Client: The target is the BRCT domain of DNA ligase from Gloeothece citriformis: ISSTPLAGKTVVITGTLPSLKRNEAQELIEKAGGKVTNSVSSKTDYLLVGEDAGSKLTKAQQLGISQLSEEQLLKMINPQE

The starting antibody Fv is: VH: QVQLVQSGAEVKKPGASVKVSCKASGYTSTNLVVHWVRQAPGQGLEWMGYIILMVRFTKYNEKFKGKATMTSDTSASTAYMELSSLRSDDTAVYYCARARRGDPSGFAYWGQGTTVTVSS VL: DIVMTQSPSTLSASVGDRVTITCKASQSVGDELAWYQQKPGKAPKLLISDATTLQSGVPSRFSGSGSGTEFTLTISSLQPDDFATYFCQQDLSTPRTFGQGTKLEIK

Here is the predicted structure of the unmutated complex.
């Protein structure tokens, strides 16, 4: 994970993830070179989406922001697994 | 229904190492996060770190870097913690613990604890 | 590291008493605060998450309050089963530090 697959990327987390707590997901994203912010904007590269996502999902859809599930995030960080 | 079952007690000499296991059951999820917490005799709880089993991502309390190494076997739903270069002040009960799904603070699920005794 | 300081370290009380235990954080943890009960030889049991949310199966005589840097666990009417050691824990950031504990003893 010393490689930085999310270098220069900004991620917003919304909803309830299947396995990770929000702070665990944040720490993982940061180790992978990413930045976690609390608000969706045109600068957001990914929305990490769990269950019961709220207005952040709506805004991300309106702005065309790429969405990731927890599984997709984990595969992005560890693609050989 | 959720259970964390740890390996049995260990007695070690100074300088040795020990590997504690923590097997999760009662879940269908493949993406387990296991935290490790130690408690020295008569003392409080110290958070040691966590591992995300699937990706083997670890986050350590800086106090335990170099002492503890966390690994995992995702196919067995098992987390491991190895303690190296044991000293007498490593004598403690070592717990694995896990949060409830959602985002609530704290650990809802705890293993039974593994007592590691380091004596000359 | 965020230092969690509990007071008192030891508390003597009788069945039926109302008791409070405080936990202070060296910097704000928002509501990312948990309370645990621990009996000798047993793993800790989670009582309260997010400062105020009572966990399923925990008696309603337990309650939590506070936010930011100061938190309180209250037991409204002590029962014999409540004599134990209590810990707070911040779960905002690494390391996920615990308070030093409060031992609640029978008077």
């Amino acid at each position: 994970i010393s490689s930085t697959p999310l270098a220069g990327k900004t991620v917003v987390i919304t909803g309830t993830l299947p396995s990770l707590k929000r702070n665990e997901a944040q720490e993982l994203i940061e180790k992978a070179g990413g930045k976690v912010t609390n608000s969706v904007s045109s600068k957001t590269d990914y929305l990490l989406v769990g269950e019961d996502a709220g207005s952040k999902l709506t805004k991300a859809q309106q702005l065309g922001i790429s969405q990731l599930s927890e599984e997709q995030l984990l595969k992005m960080i560890n693609p050989q697994e | 229904q959720v259970q964390l079952v740890q390996s049995g007690a260990e007695v070690k000499k100074p300088g040795a190492s020990v590997k504690v296991s923590c097997k999760a059951s009662g879940y269908t999820s493949t993406n387990l996060v296991v935290h490790w917490v130690r408690q020295a005799p008569g003392q409080g709880l110290e958070w040691m770190g966590y591992i995300i089993l699937m990706v083997r991502f670890t986050k350590y309390n800086e106090k335990f870097k170099g002492k503890a190494t966390m690994t995992s076997d995702t196919s067995a739903s098992t987390a491991y913690m190895e303690l190296s270069s044991l000293r007498s002040d490593d004598t403690a009960v070592y717990y694995c613990a896990r949060a409830r799904r959602g985002d609530p603070s704290g650990f809802a699920y705890w293993g039974q604890g593994t007592t590691v005794t380091v004596s000359s | 590291d965020i230092v969690m300081t509990q007071s008192p370290s030891t508390l003597s009380a009788s069945v039926g008493d109302r008791v409070t235990i405080t936990c202070k954080a060296s910097q704000s943890v928002g509501d990312e605060l948990a309370w645990y009960q621990q009996k000798p030889g047993k793993a800790p049991k989670l009582l309260i998450s997010d400062a105020t949310t009572l966990q399923s199966g925990v008696p309603s005589r337990f309650s939590g309050s506070g936010s930011g840097t100061e938190f309180t666990l209250t037991i409204s009417s002590l029962q014999p089963d409540d004599f134990a050691t209590y810990f707070c824990q911040q779960d905002l950031s690494t390391p996920r530090t615990f308070g030093q504990g409060t031992k609640l003893e029978i008077k």

Consultant: All structures and changes in binding discussed here are computed predictions, unconfirmed by measurement.

Client: Numbering each chain sequentially, I use H: and L: for the heavy and light chains and no prefix for the target. The first trial is H:V55S, where the CDR-H2 valine rests against L74 and N78. Can you summarise the binding consequence?

Consultant: Greatly reduced binding is predicted. The variant has no reliable pose, but serine is probably too small and polar to cover L74.

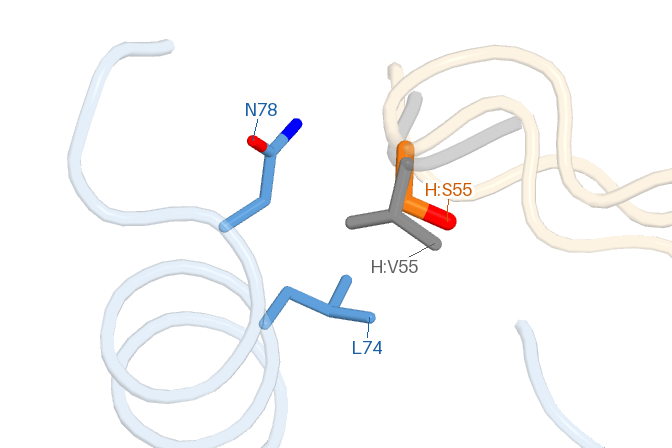
H:V55S near L74 and N78, with the old side chain gray, the new one orange and target residues blue. These views use one predicted model apiece and draw its polar contacts as dashes; the text goes by what most predictions agree on, which may be fewer bonds.

Client: Suppose H:G102A is introduced in CDR-H3, where glycine only grazes T16. What happens?

Consultant: Binding is expected to weaken. Alanine contacts L20 and makes backbone hydrogen bonds with P18 and K21, but light-chain bonds to N23 and E27 disappear. The methyl group may shift how the antibody sits.

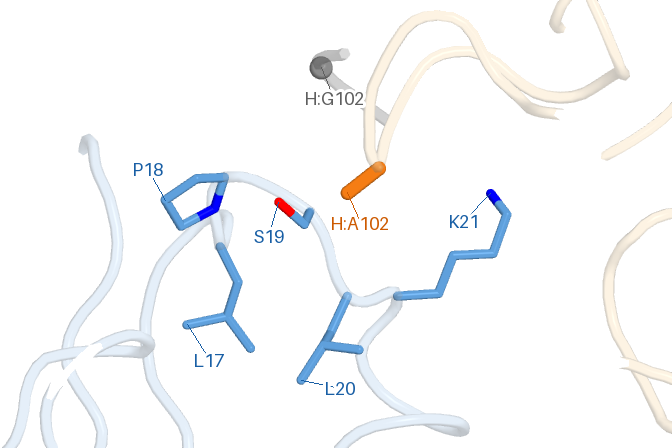
H:G102A with target residues L17 through K21.

Client: H:R101 in CDR-H3 lies against P18. Does H:R101Y improve complementarity?

Consultant: Yes, predicted binding improves, and this becomes the working design. Tyrosine keeps the P18 contact, and its ring plausibly suits proline better. H:G102 gains a backbone hydrogen bond with P18 and CDR-H2 reaches K75 and I77, although two bonds to N23 are lost.

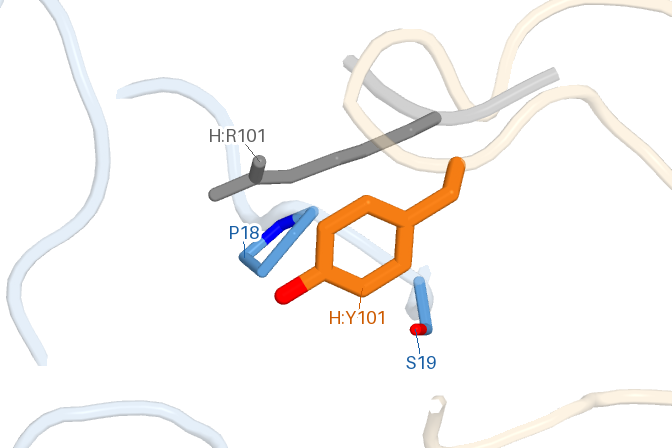
H:R101Y beside P18 and S19.

Client: Before I order H:Y101N, does replacing that ring on P18 hurt?

Consultant: Yes, modelled binding suffers, so tyrosine stays. Asparagine only skims P18 and S19, probably being too short to cover the proline.

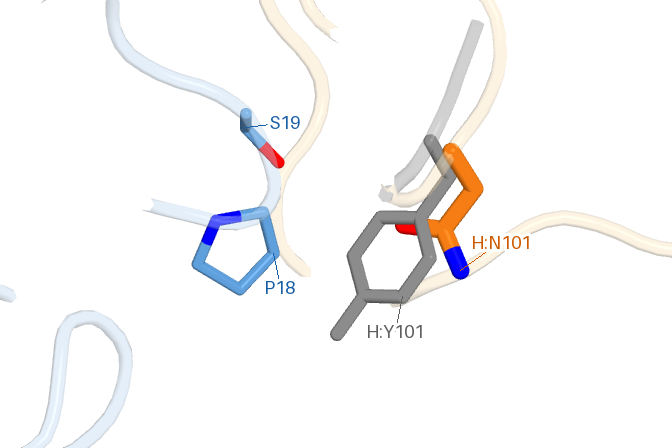
H:Y101N beside P18 and S19.

Client: H:F57 in CDR-H2 leans on the helix bearing E27, L28 and K31. Verdict on H:F57E?

Consultant: Detrimental, by prediction. Glutamate still touches L28 and forms a salt bridge with K31, but loses E27. An exposed charge pair may not repay the loss of broad aromatic packing.

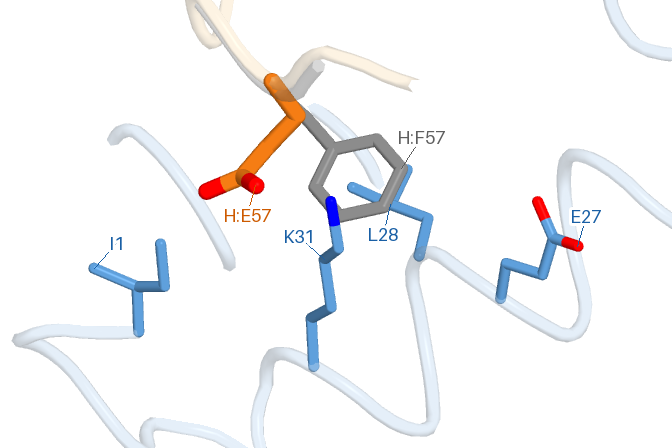
H:F57E with I1, E27, L28 and K31.

Client: L:S93 in CDR-L3 hardly reaches N23. How would you summarise L:S93T?

Consultant: Essentially unaltered predicted binding, so serine stays. Threonine is just as marginal to N23, and its extra methyl apparently finds little to do.

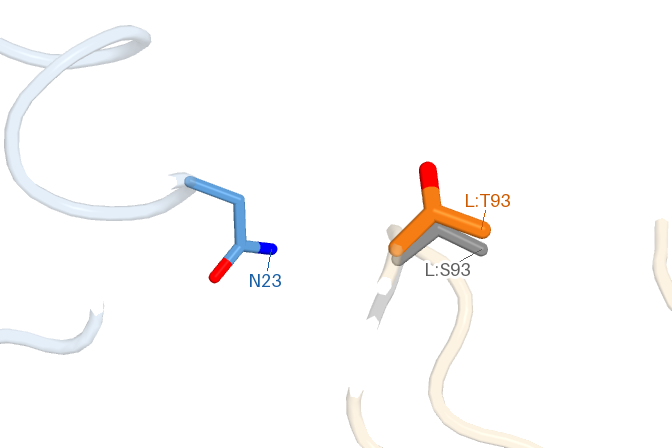
L:S93T near N23.

Client: Suppose L:D91L replaces the CDR-L3 aspartate that forms a salt bridge with K21. What follows?

Consultant: Binding is expected to weaken sharply. No dependable pose emerges, but leucine cannot pair with the lysine's charge, which is the likely cost.

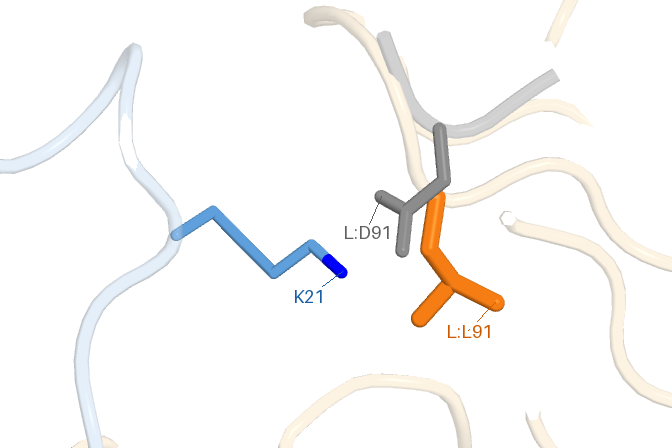
L:D91L beside K21.

Client: H:R100 in CDR-H3 only brushes P18. Does H:R100G improve the fit?

Consultant: No, computed binding worsens. Glycine makes no lasting target contact, and direct contacts hardly explain the decline. Perhaps the loop becomes too flexible.

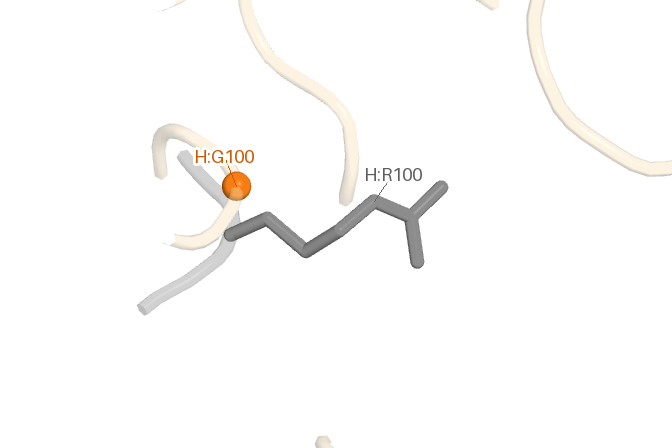
The H:R100G substitution in close-up.

Client: H:F107 in CDR-H3 has no consistent contact with the target. Before H:F107W goes on the order sheet, does it hurt?

Consultant: No, it is predicted to help, and it joins the working design. Tryptophan makes no consistent contact either, but H:L32 now engages S19 and H:V33 meets E24, while H:N31 releases S19 and L74. The larger ring may act indirectly by repositioning the loops.

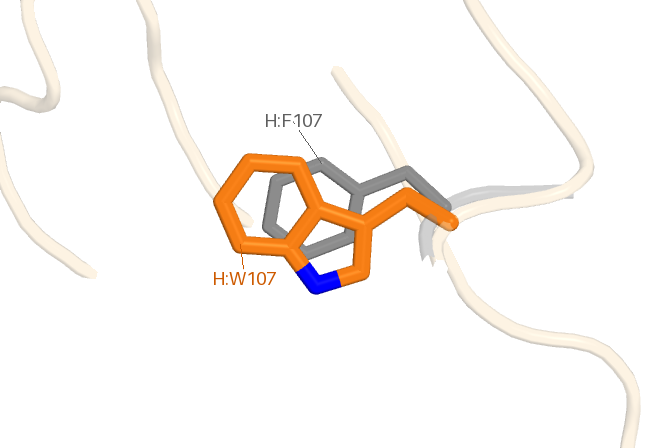
The H:F107W substitution in close-up.

Client: H:G102 now shares a backbone hydrogen bond with P18. Verdict on H:G102L?

Consultant: Detrimental in the prediction. Leucine keeps that bond and adds packing against P18 and E51, but the new H:L32 and H:V33 contacts vanish. As with alanine, making room for a side chain seems to disturb contacts elsewhere.

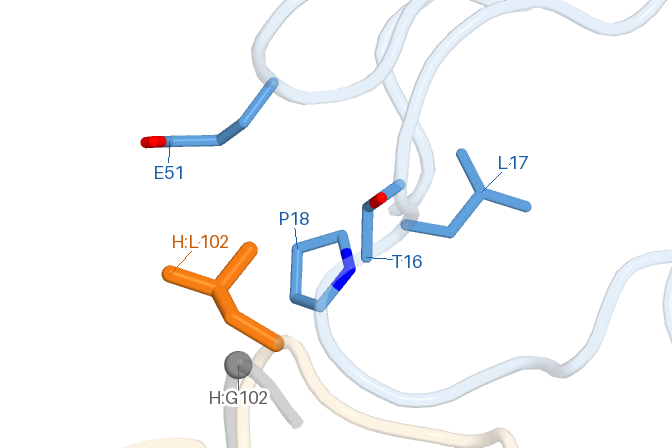
H:G102L with T16, L17, P18 and E51.

Client: L:L92 in CDR-L3 hydrogen-bonds to N23 through its backbone. What is the consequence of L:L92V?

Consultant: Predicted binding is about the same, and leucine stays. Valine retains the bond, presumably because it does not depend on the side chain.

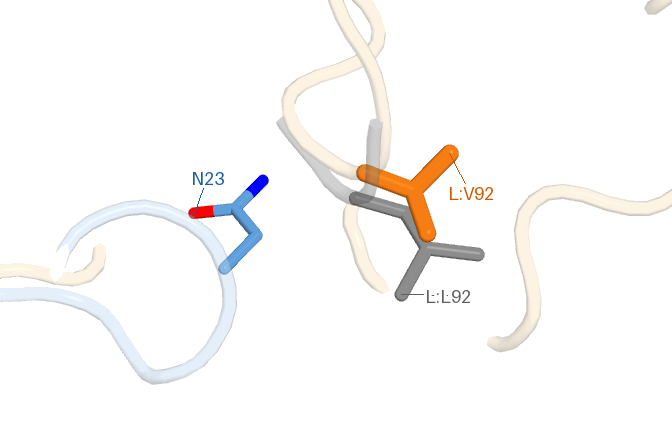
L:L92V near N23.

Client: Suppose L:D91L is tried in the current working design, where aspartate packs and pairs with K21 but sits near the like charge of E24. What happens?

Consultant: Modelled binding weakens greatly. Leucine only grazes K21 and N23, suggesting that the salt bridge is worth much more than any relief from repulsion.

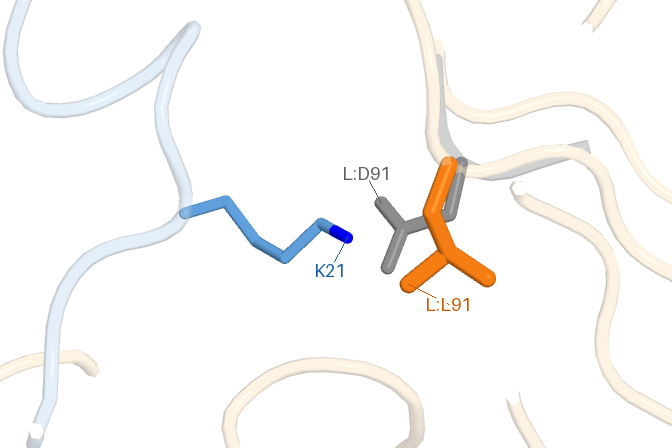
L:D91L beside K21.

Client: H:Y101 still covers P18. Does H:Y101R improve complementarity now that H:W107 is present?

Consultant: No, predicted binding worsens. Arginine also touches P18, so the contact alone does not explain the difference. Tyrosine outranks it in both backgrounds, which supports a preference for a flat ring here.

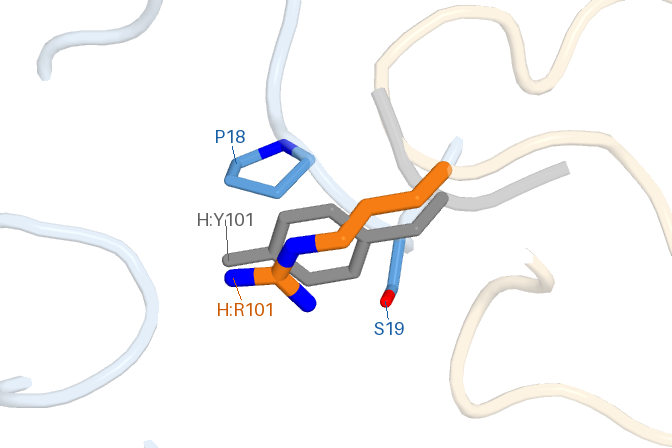
H:Y101R beside P18 and S19.

Client: L:R96 in CDR-L3 currently forms a salt bridge with E24. Before I order L:R96Y, does it hurt?

Consultant: No, it helps in the prediction and enters the working design. Tyrosine hydrogen-bonds to both N23 and E24. Elsewhere, H:K59 pairs with E27, H:S105 bonds to K21, and L:D91 no longer sits close to E24. Together these probably outweigh the lost salt bridge and the contacts that H:V33 and L:L92 give up.

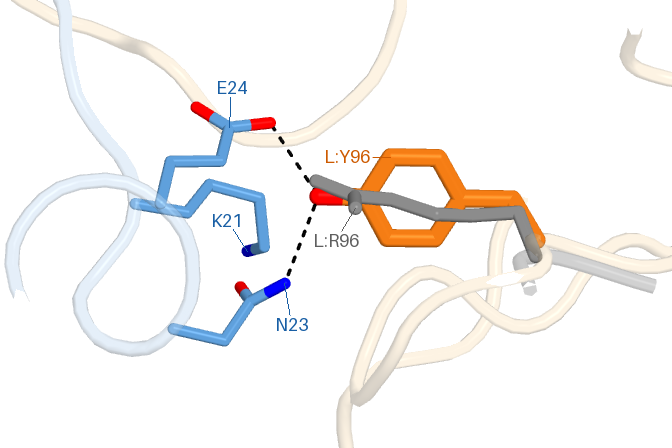
L:R96Y with K21, N23 and E24.

Client: H:P104 in CDR-H3 nestles against T16, L20 and K21. Verdict on H:P104E?

Consultant: Strongly detrimental, as computed. Glutamate scarcely reaches K21, H:Y101 leaves P18, and H:S105 loses its bond to K21. Proline probably supplies both nonpolar packing and a loop shape that positions its neighbours.

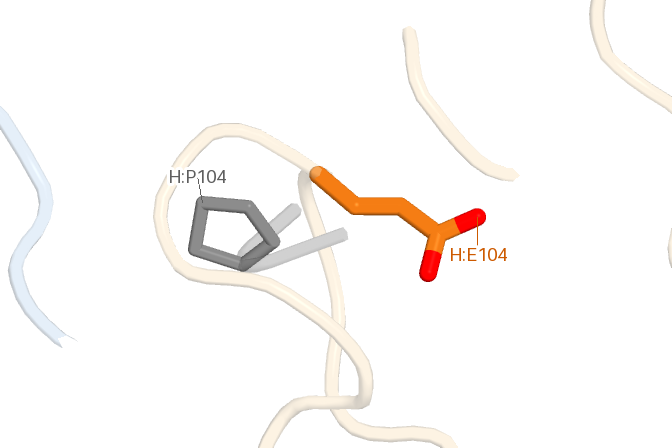
The H:P104E substitution in close-up.

Client: Can you summarise L:Y96H, which replaces the tyrosine bonded to N23 and E24?

Consultant: Reduced binding is predicted. Histidine only brushes those residues, and L:D91 loses its packing against K21. The shorter side chain likely cannot reach where the tyrosine hydroxyl does.

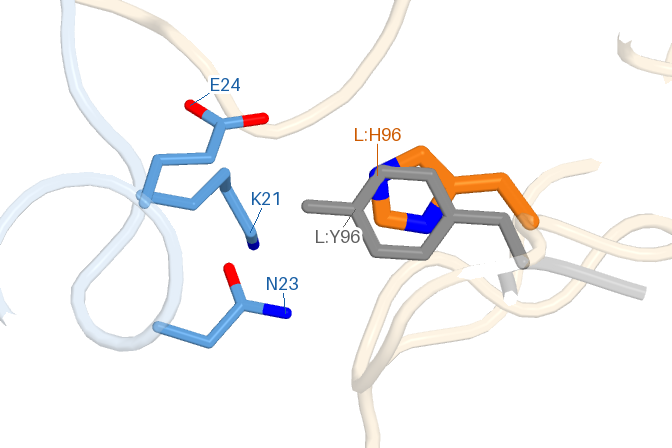
L:Y96H with K21, N23 and E24.

Client: L:L92 now makes only glancing contact with N23. Suppose L:L92I is introduced?

Consultant: Little change is expected, and leucine stays. Isoleucine is equally peripheral, suggesting, as valine does, that side-chain branching matters little here.

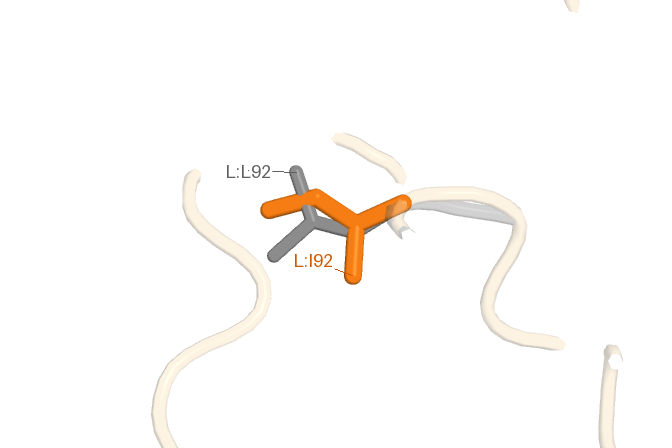
The L:L92I substitution in close-up.

Client: Which design is best overall?

Consultant: The one carrying H:R101Y, H:F107W and L:R96Y, which ranks far above the start and has a confidently predicted interface: VH: QVQLVQSGAEVKKPGASVKVSCKASGYTSTNLVVHWVRQAPGQGLEWMGYIILMVRFTKYNEKFKGKATMTSDTSASTAYMELSSLRSDDTAVYYCARARYGDPSGWAYWGQGTTVTVSS VL: DIVMTQSPSTLSASVGDRVTITCKASQSVGDELAWYQQKPGKAPKLLISDATTLQSGVPSRFSGSGSGTEFTLTISSLQPDDFATYFCQQDLSTPYTFGQGTKLEIK

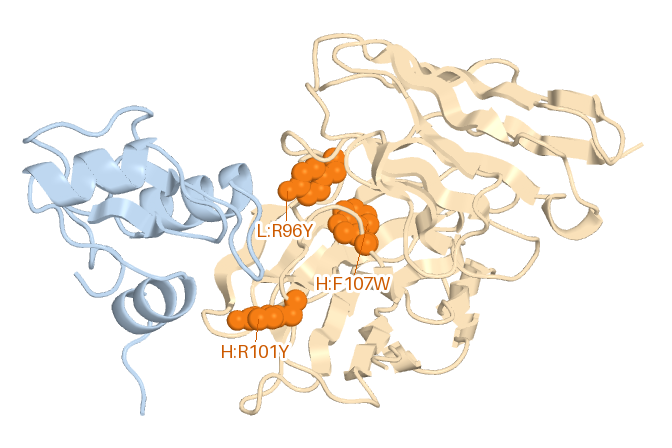
The final complex, with the target pale blue, the binder pale orange and the side chains changed from the start as orange spheres.

Client: What does this target want from a binder?

Consultant: The predictions favor nonpolar packing from CDR-H2, with H:I52, H:M54, H:V55 and H:F57 covering the surface around L28 and L74. Along the target loop from T16 to K21, they favor an aromatic H:Y101 on P18, glycine at H:102 and proline at H:104, with H:W107 apparently helping indirectly.

The polar surface calls for matched partners. In the model, acidic L:D91 and L:E32 pair with K21, L:Y96 reaches N23 and E24, and H:Y50, H:K59 and L:T94 engage E27. Conservative substitutions at L:92 and L:93 change little.

The predictions argue against removing the charge at L:91, placing small polar or acidic residues at the packing positions, adding a side chain at H:102, or putting glycine at H:100. A salt bridge is not automatically the better choice, since aromatic residues outrank salt-bridging ones at both H:57 and L:96.